The binder covers a patch of a translation elongation factor-like protein from a Candidatus Acetothermia bacterium, where a short helical turn sits among strands and loops. The surface mixes charged and hydrophobic side chains with exposed backbone, and the binder, a nanobody, meets it with its three CDR loops.

Target sequence: MAHSEIEIGRVTDFFQRICVAAVKIHAGQALKVGDRICIRGPHTYIEQTVESLEVEHKAVTEVGGGSEVGLLVTLPQAEEEWPANIPRNGNTVHRIQEE

Starting nanobody: DVQLVESGGGLVQAGGSLRVSCAASGRTSSILVMGWFRQAPGKEREFVAAILAKQPRTYYADSVKGRFTISRDSAKNTVYLQMNSLKPEDTAVYYCAAETRYTNSKDFDESEFNYWGQGTQVTVSS

Predicted complex (target, then binder):
Amino acid sequence: MAHSEIEIGRVTDFFQRICVAAVKIHAGQALKVGDRICIRGPHTYIEQTVESLEVEHKAVTEVGGGSEVGLLVTLPQAEEEWPANIPRNGNTVHRIQEE
Amino acid sequence: DVQLVESGGGLVQAGGSLRVSCAASGRTSSILVMGWFRQAPGKEREFVAAILAKQPRTYYADSVKGRFTISRDSAKNTVYLQMNSLKPEDTAVYYCAAETRYTNSKDFDESEFNYWGQGTQVTVSS
Repeated sequence: MAHSEIEIGRVTDFFQRICVAAVKIHAGQALKVGDRICIRGPHTYIEQTVESLEVEHKAVTEVGGGSEVGLLVTLPQAEEEWPANIPRNGNTVHRIQEE
Repeated sequence: DVQLVESGGGLVQAGGSLRVSCAASGRTSSILVMGWFRQAPGKEREFVAAILAKQPRTYYADSVKGRFTISRDSAKNTVYLQMNSLKPEDTAVYYCAAETRYTNSKDFDESEFNYWGQGTQVTVSS
């Protein structure tokens, strides 16, 4: 039941209408489609599988350190309002590994 | 470098249904949002519905919620607007629009959409 988190990047922007977070990947880290991640901040906790990554409008399956990537964020469909639990600038992004 | 072509407009009686289509071509991989706007005579163009290119998340103007459904065929770069329970006030030219730029706007204003089709007329008679 143990799991660990490795911080792999930081949110630099969130494009709310399209549910895409801009994430700067830390040097020496990588992120790929299929990874289990969480996004953490003072008012934010989102846990999801990486479904889509984009660099310069092109889909990629993996992105390495030093890069900025567009990460599709899975949010519940809001009925009338956006949820308060959304990515924000400075939130940290972590890869989750279950052991 | 995106081209949008609407089709399917026409004349329909109040209470009826109509489906309009929008085919996208060109650099379609750059599309982030596709949507529908409409403009009635003497009125400003208004948002109707939008769908995200990469997930089935949809948005609707209040005036059409529950009556209109936007959908897409992911294989064909085509978006549909199914319009049910049509009313005379739905009469308008319906425009397909696409957004290819990242933006922090929270609204679906027409200024956020940088590609437009020619429009298709929908007329609802009483």

Residues are numbered sequentially along each chain, not by an antibody scheme. All structures and binding outcomes here are computed predictions, not measurements. Each candidate adds substitutions to the working design, the best version so far, and is compared with it.

## Candidate 1: N104H

Summary for N104H: a predicted improvement. In CDR3, the binder's N104 rests against target F15. Histidine keeps that contact and also reaches target D13, lying against it and forming a hydrogen bond. A ring that can both cover an aromatic neighbour and donate to a carboxylate seems well suited to this strand. H104 joins the working design.

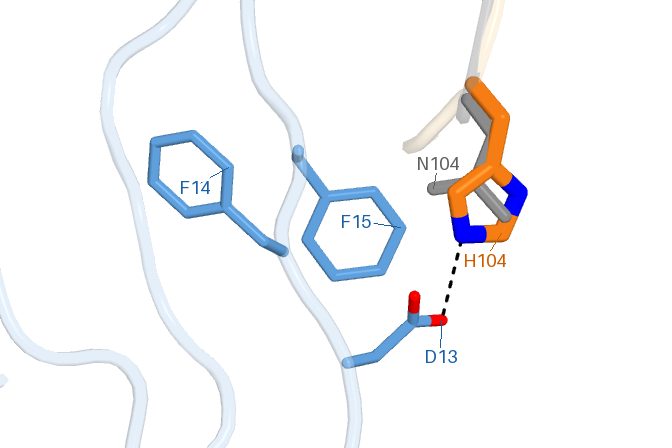
N104H beside target D13, F14 and F15, with the old side chain gray, the new one orange and target residues blue. In every panel, a dashed line is a polar contact in that particular model; a bond that most other predictions lack is treated as absent in the text.

## Candidate 2: L32H+S105Y+F108V

The L32H+S105Y+F108V variant is predicted to be a far weaker binder than the working design. Before the change, L32 in CDR1 touches target I18, while in CDR3 the backbone of S105 hydrogen-bonds to target R17 and F108 lies against that arginine. Afterwards, the binder cannot be placed reliably. Added polarity at 32, added bulk at 105 or the missing ring at 108 could each be responsible. None is kept.

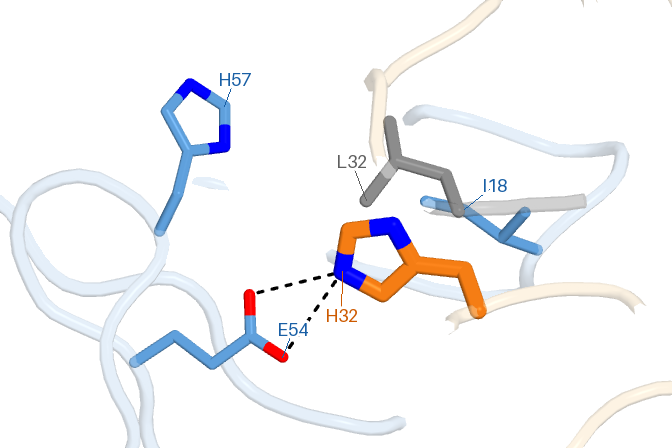
L32H with target I18, E54 and H57.

## Candidate 3: P56T+R57L

Relative to the working design, P56T+R57L weakens the predicted association. In CDR2, P56 only grazes target Q77, and threonine finds no lasting partner. The binder's R57 does much more, lying along target C19 and Q77 and hydrogen-bonding to the backbone of target L75 and P76. Leucine retains only the C19 contact. Its inability to donate to backbone carbonyls is the likelier cause, though the substitutions are not separated. Both are dropped.

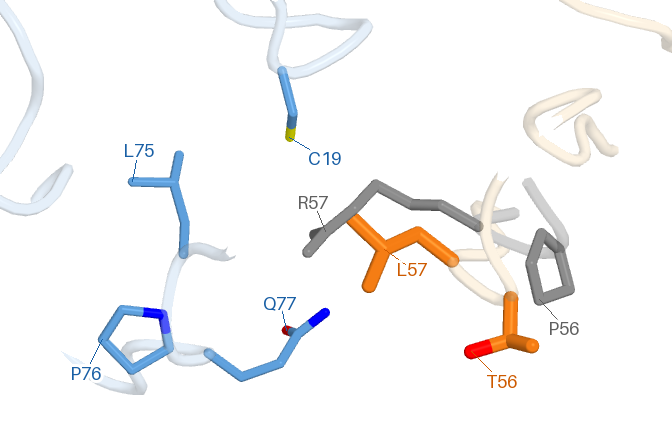
R57L and P56T with target C19, L75, P76 and Q77.

## Candidate 4: Q55A

As far as predicted binding goes, Q55A is beneficial. This CDR2 position touches target L72 as either glutamine or alanine, so the contacts alone do not explain the gain. A methyl group may simply sit beside a leucine more easily than a flexible, polar amide does. A55 is carried forward.

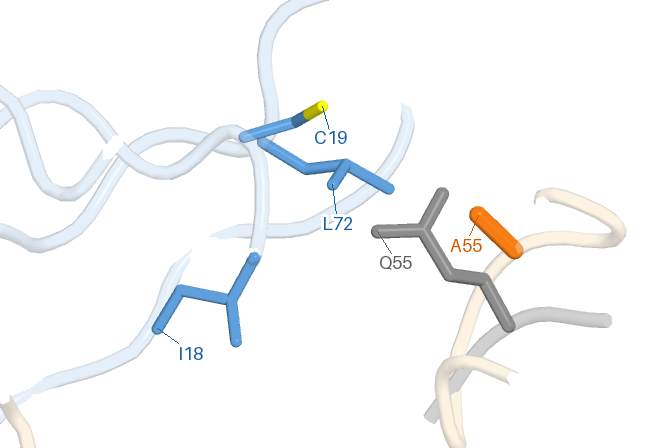
Q55A with target I18, C19 and L72.

## Candidate 5: R57G+K106S

In silico, the affinity of R57G+K106S declines sharply. Glycine removes the binder side chain that bonds to the backbone of target L75 and P76, and serine shortens the CDR3 lysine that leans on target Q16. No dependable arrangement of the complex emerges. Together with candidate 3, this suggests that R57 is an anchor, although K106S may share the blame. The working design stands.

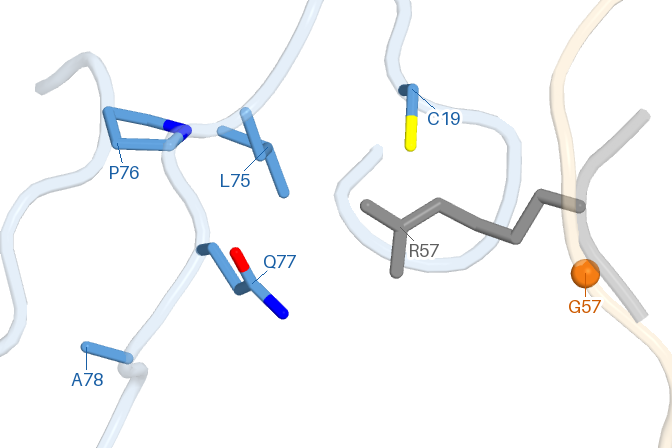
R57G with target C19, L75, P76, Q77 and A78.

## Candidate 6: L32I+Y102F

Grafting L32I+Y102F onto the working design loosens its modelled grip. In CDR3, Y102 nestles among target F15, I18, V20 and H57 and hydrogen-bonds to target E54. With phenylalanine, the binder shifts: the ring keeps target V20 but otherwise faces target S52, E54, G70, L71 and L72, and the bond to E54 now involves backbone.

The binder's I32 touches target L72 as well as I18, its R57 gains target W82, and its K106 leaves target Q16. The tyrosine hydroxyl may help hold the original placement, but the differently branched I32 could also drive the move. Neither is kept.

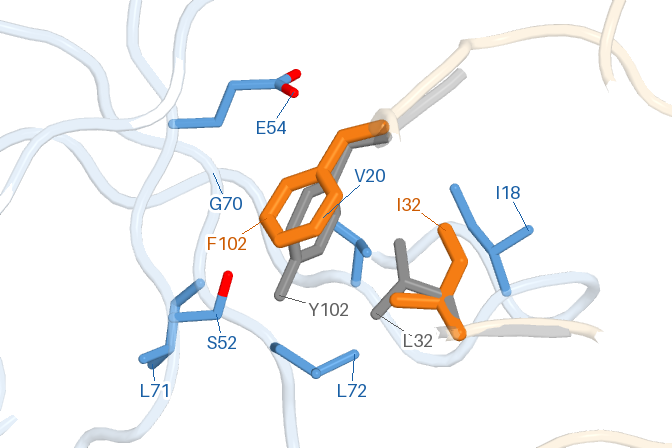
Y102F and L32I with target I18, V20, S52, E54, G70, L71 and L72, the old binder laid onto the new pose.

## Candidate 7: A55Q+K106P

Summary for A55Q+K106P: a predicted setback. The restored glutamine only skims target I18, C19 and L72, where alanine sits firmly against L72. Proline gives up the lysine's contact with target Q16 and merely brushes target R17. The result agrees with candidate 4, though proline's constraint on the CDR3 backbone may add a cost of its own. The working design keeps A55 and K106.

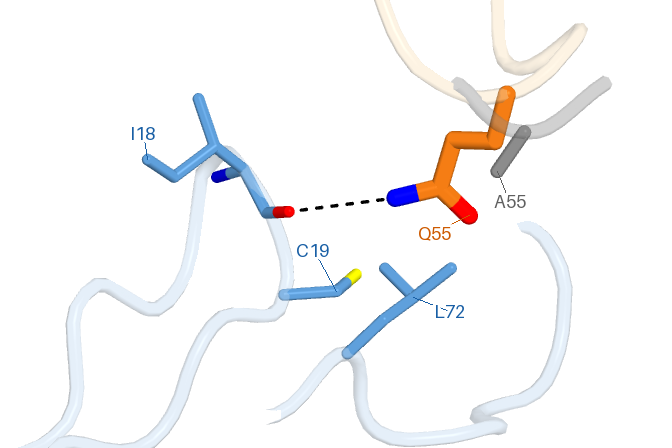
A55Q with target I18, C19 and L72.

## Candidate 8: T103S+D107T

The T103S+D107T variant is a stronger predicted binder than the working design. Position 103 in CDR3 stays at the fringe of target F15 and R17. Nearby, D107 hardly meets target R17, whereas T107 hydrogen-bonds to it through the backbone. The binder's E112 also gains a salt bridge with R17, while K106 slips off target Q16.

Losing an aspartate near an arginine might look costly, but the loop appears to settle into a better arrangement around R17. Both substitutions are retained, with the credit undivided.

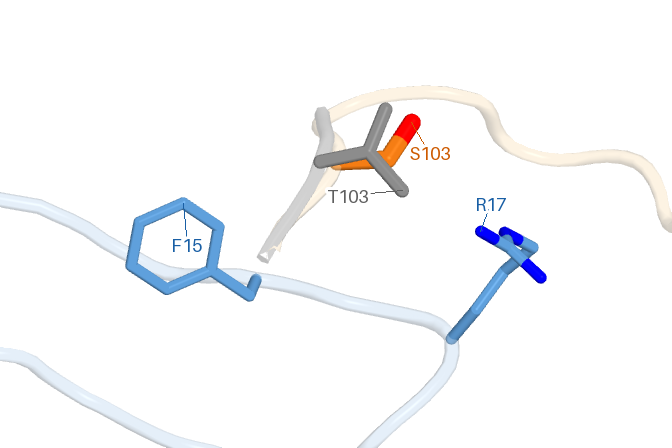
T103S with target F15 and R17.

## Candidate 9: E99L+K106L

Relative to the working design, E99L+K106L greatly weakens the modelled association. In CDR3, E99 forms a salt bridge with target R17, and leucine leaves that position without a persistent contact. L106 engages more than the lysine does, resting on target Q16 and bonding to R17 through its backbone, and the binder's L52 gains target C19. However, the backbone bond from binder S105 to R17 disappears. A disturbed network around the arginine may outweigh the gains in this setting. The pair is set aside.

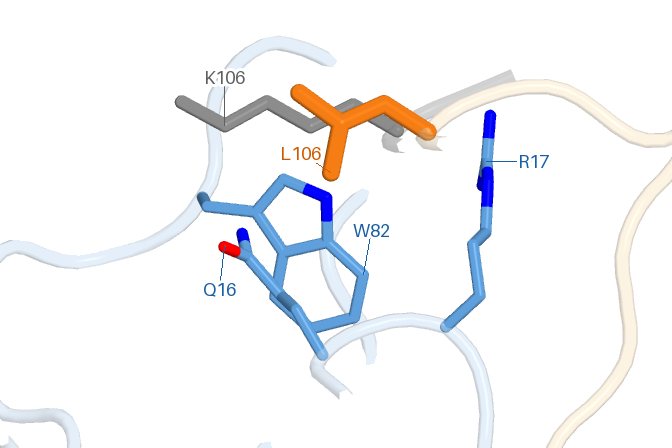
K106L with target Q16, R17 and W82.

## Candidate 10: L52A+R101E+K106L

For predicted binding, L52A+R101E+K106L is beneficial. In CDR2, alanine at 52 preserves the contact with target I18 using less bulk. Position 101 in CDR3 has no stable partner with either charge. L106 settles against target Q16 and W82, which the lysine only brushes, and a hydrophobic side chain plausibly suits the tryptophan.

The binder's A55 also trades target L72 for C19, and its Y59 comes to rest on target R17, perhaps because the smaller A52 lets CDR2 reseat. All three are carried forward. Set beside candidate 9, this shows that the outcome with K106L depends on what accompanies it.

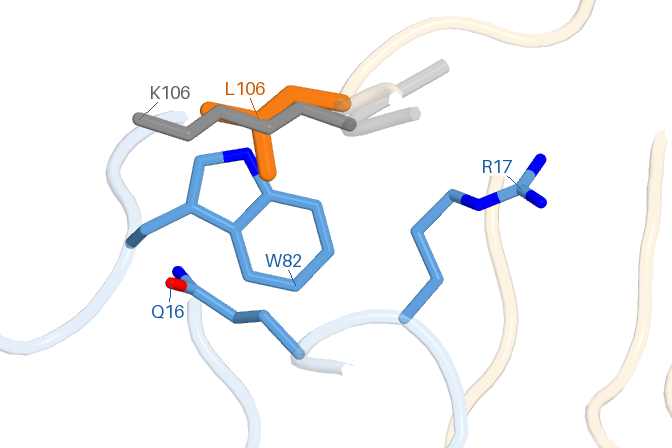
K106L with target Q16, R17 and W82.

## Candidate 11: P56G+E99L

The computed affinity of P56G+E99L improves over the working design. Glycine gives up the proline's faint touch on target Q77, and leucine gives up the salt bridge with target R17. The binder's R57 exchanges target C19 for W82, and its L32 loses target H57.

These contacts do not readily explain a gain, though glycine may let CDR2 relax. The E99 salt bridge is evidently dispensable here, so its loss is an incomplete explanation for candidate 9. Both substitutions enter the working design.

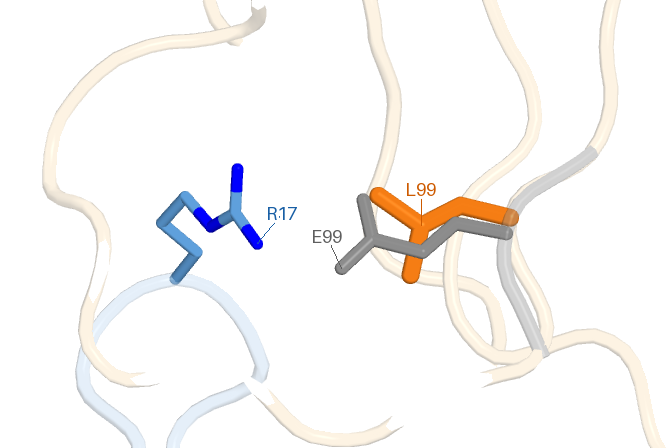
E99L with target R17.

## Candidate 12: A55R+S103A+L106F

Adding A55R+S103A+L106F greatly loosens the predicted grip. In the working design, A55 sits against target C19, S103 skirts target F15 and R17, and L106 rests on target Q16. The variant yields no trustworthy pose. Crowding by arginine would fit the earlier preference for alanine over glutamine at 55, but the larger F106 or the lost hydroxyl at 103 could also matter. All are discarded.

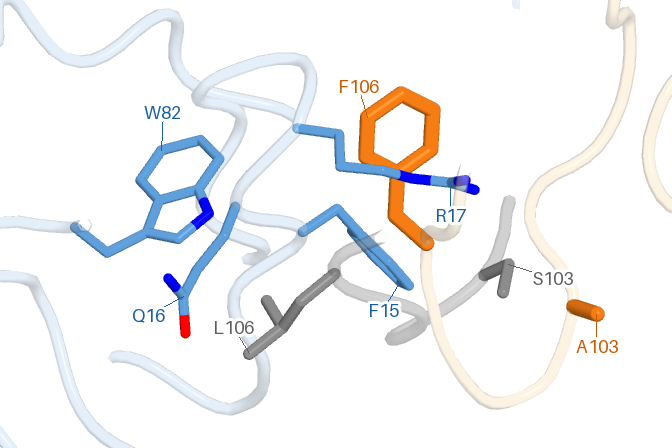
L106F and S103A with target F15, Q16, R17 and W82, the variant laid onto the earlier design's pose.

## Candidate 13: A52K+L99Q+H104L

Summary for A52K+L99Q+H104L: a large predicted setback. Lysine puts a long, charged chain where alanine meets target I18, and leucine cannot reproduce the hydrogen bond from H104 to target D13. L99 has little contact to lose. The binder's placement becomes uncertain, so positions 52 and 104 remain suspects only. The working design is unchanged.

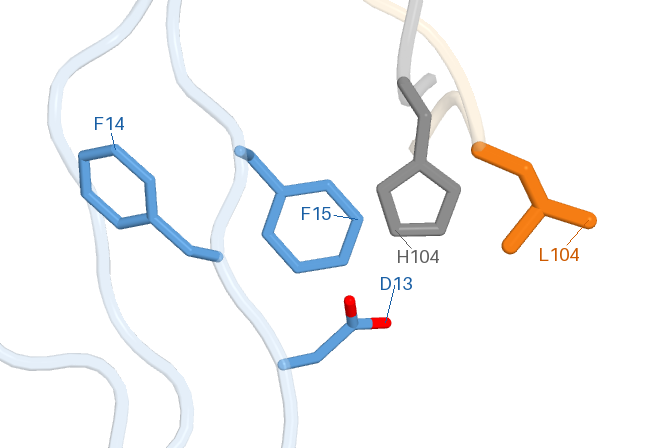
H104L with target D13, F14 and F15, the variant laid onto the earlier design's pose.

## Candidate 14: Y59F+L99I+Y102D

The Y59F+L99I+Y102D variant is expected to bind much more weakly than the working design. In CDR2, F59 still lies against target R17 and W82 but lacks the hydroxyl that bonds to the R17 backbone. Isoleucine at 99 stays peripheral. D102 forms a salt bridge with target R17 and keeps I18, but abandons the tyrosine's contacts with target F15 and H57.

The binder's S103 gains a hydrogen bond to R17, while its T58 loses a backbone bond to target Q77. The new polar contacts apparently cannot repay the lost aromatic cover and backbone bonds. None of these substitutions is kept.

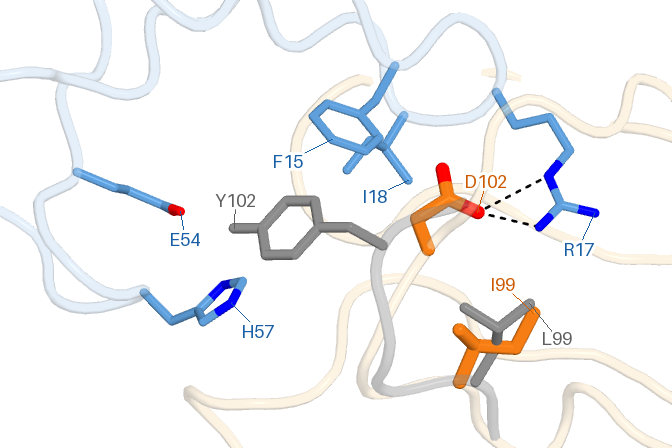
Y102D and L99I with target F15, R17, I18, E54 and H57.

## Candidate 15: A52R

Relative to the working design, A52R severely weakens the predicted association. Locally, arginine looks productive: it keeps target I18, bonds to its backbone and reaches target C19. The binder's S105 also adds a hydrogen bond to target R17. Along CDR2, however, A55 loses target C19, R57 loses its bond to the target P76 backbone, and T58 loses its bond to target Q77. The long side chain probably props the loop away from its anchors. A52 stays.

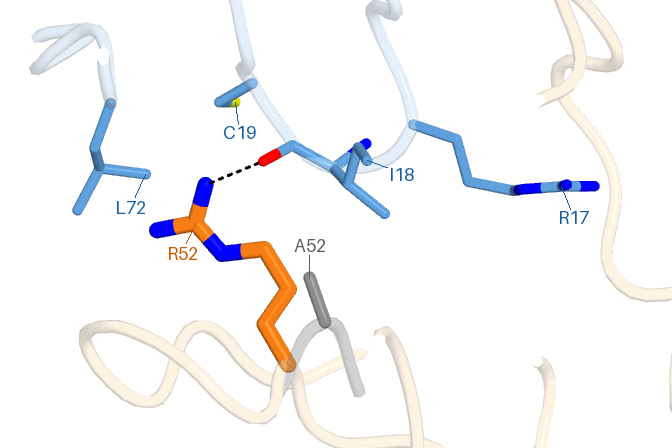
A52R with target R17, I18, C19 and L72.

## Candidate 16: F108L

In terms of modelled binding, F108L is strongly detrimental. The binder's F108 lies against target R17, and with leucine no convincing complex is predicted. Leucine is hydrophobic too, but it lacks the flat aromatic face that can favor an arginine's positive charge. The ring may also support the shape of CDR3. This substitution is tested alone, and it suggests that F108V could have been enough to undo candidate 2. F108 stays.

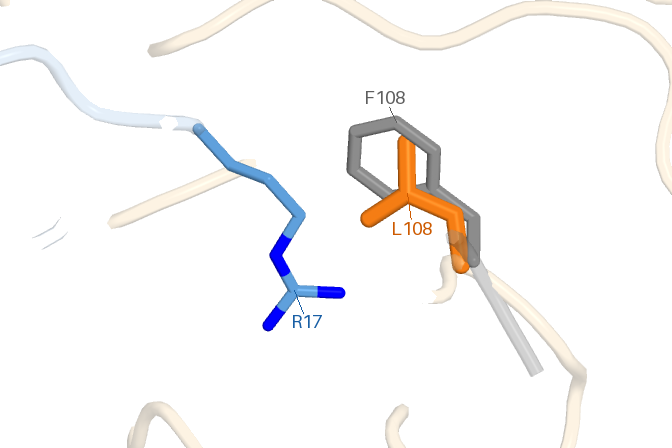
F108L with target R17, the variant laid onto the earlier design's pose.

## The resulting design

The best design overall is candidate 11, which carries L52A+Q55A+P56G+E99L+R101E+T103S+N104H+K106L+D107T. It is predicted to bind far better than the starting nanobody, and its interface is modelled with confidence.

Final sequence: DVQLVESGGGLVQAGGSLRVSCAASGRTSSILVMGWFRQAPGKEREFVAAIAAKAGRTYYADSVKGRFTISRDSAKNTVYLQMNSLKPEDTAVYYCAALTEYSHSLTFDESEFNYWGQGTQVTVSS

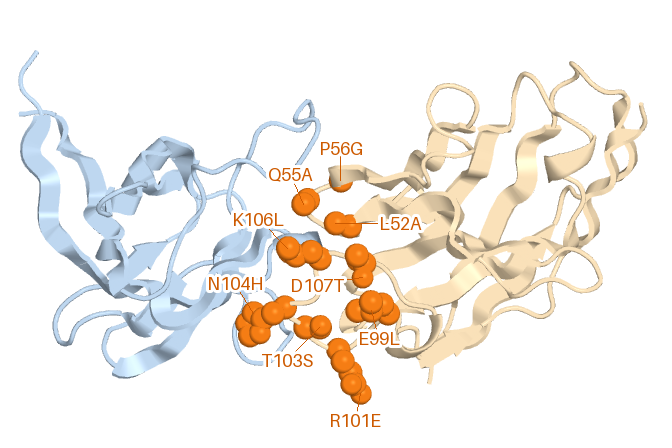
The final complex, with the target pale blue, the binder pale orange and side chains that differ from the start shown as orange spheres.

## What this target wants

The predictions favor a binder that surrounds target R17 with aromatic side chains at 108 and 59, backbone hydrogen bonds from 105 and 107, and a salt bridge from E112. Beside it, they favor histidine at binder 104 for target D13 and F15, and tyrosine at 102 across target F15, I18 and H57. The binder's L32 covers target I18, and its L106 rests on target Q16.

In CDR2, the models prefer small residues at 52 and 55, facing target I18 and C19. These appear to leave room for binder R57 and T58 to hydrogen-bond with the target loop at P76 and Q77. The binder's K54 pairs with target E54, though no candidate tests it.

The predictions argue against long side chains at 52 and 55 and against losing the ring at 108. Less directly, they discourage replacing R57, Y59 or Y102. They also favor judging a substitution by the whole interface, since a new salt bridge or hydrogen bond can come at the expense of better anchors elsewhere.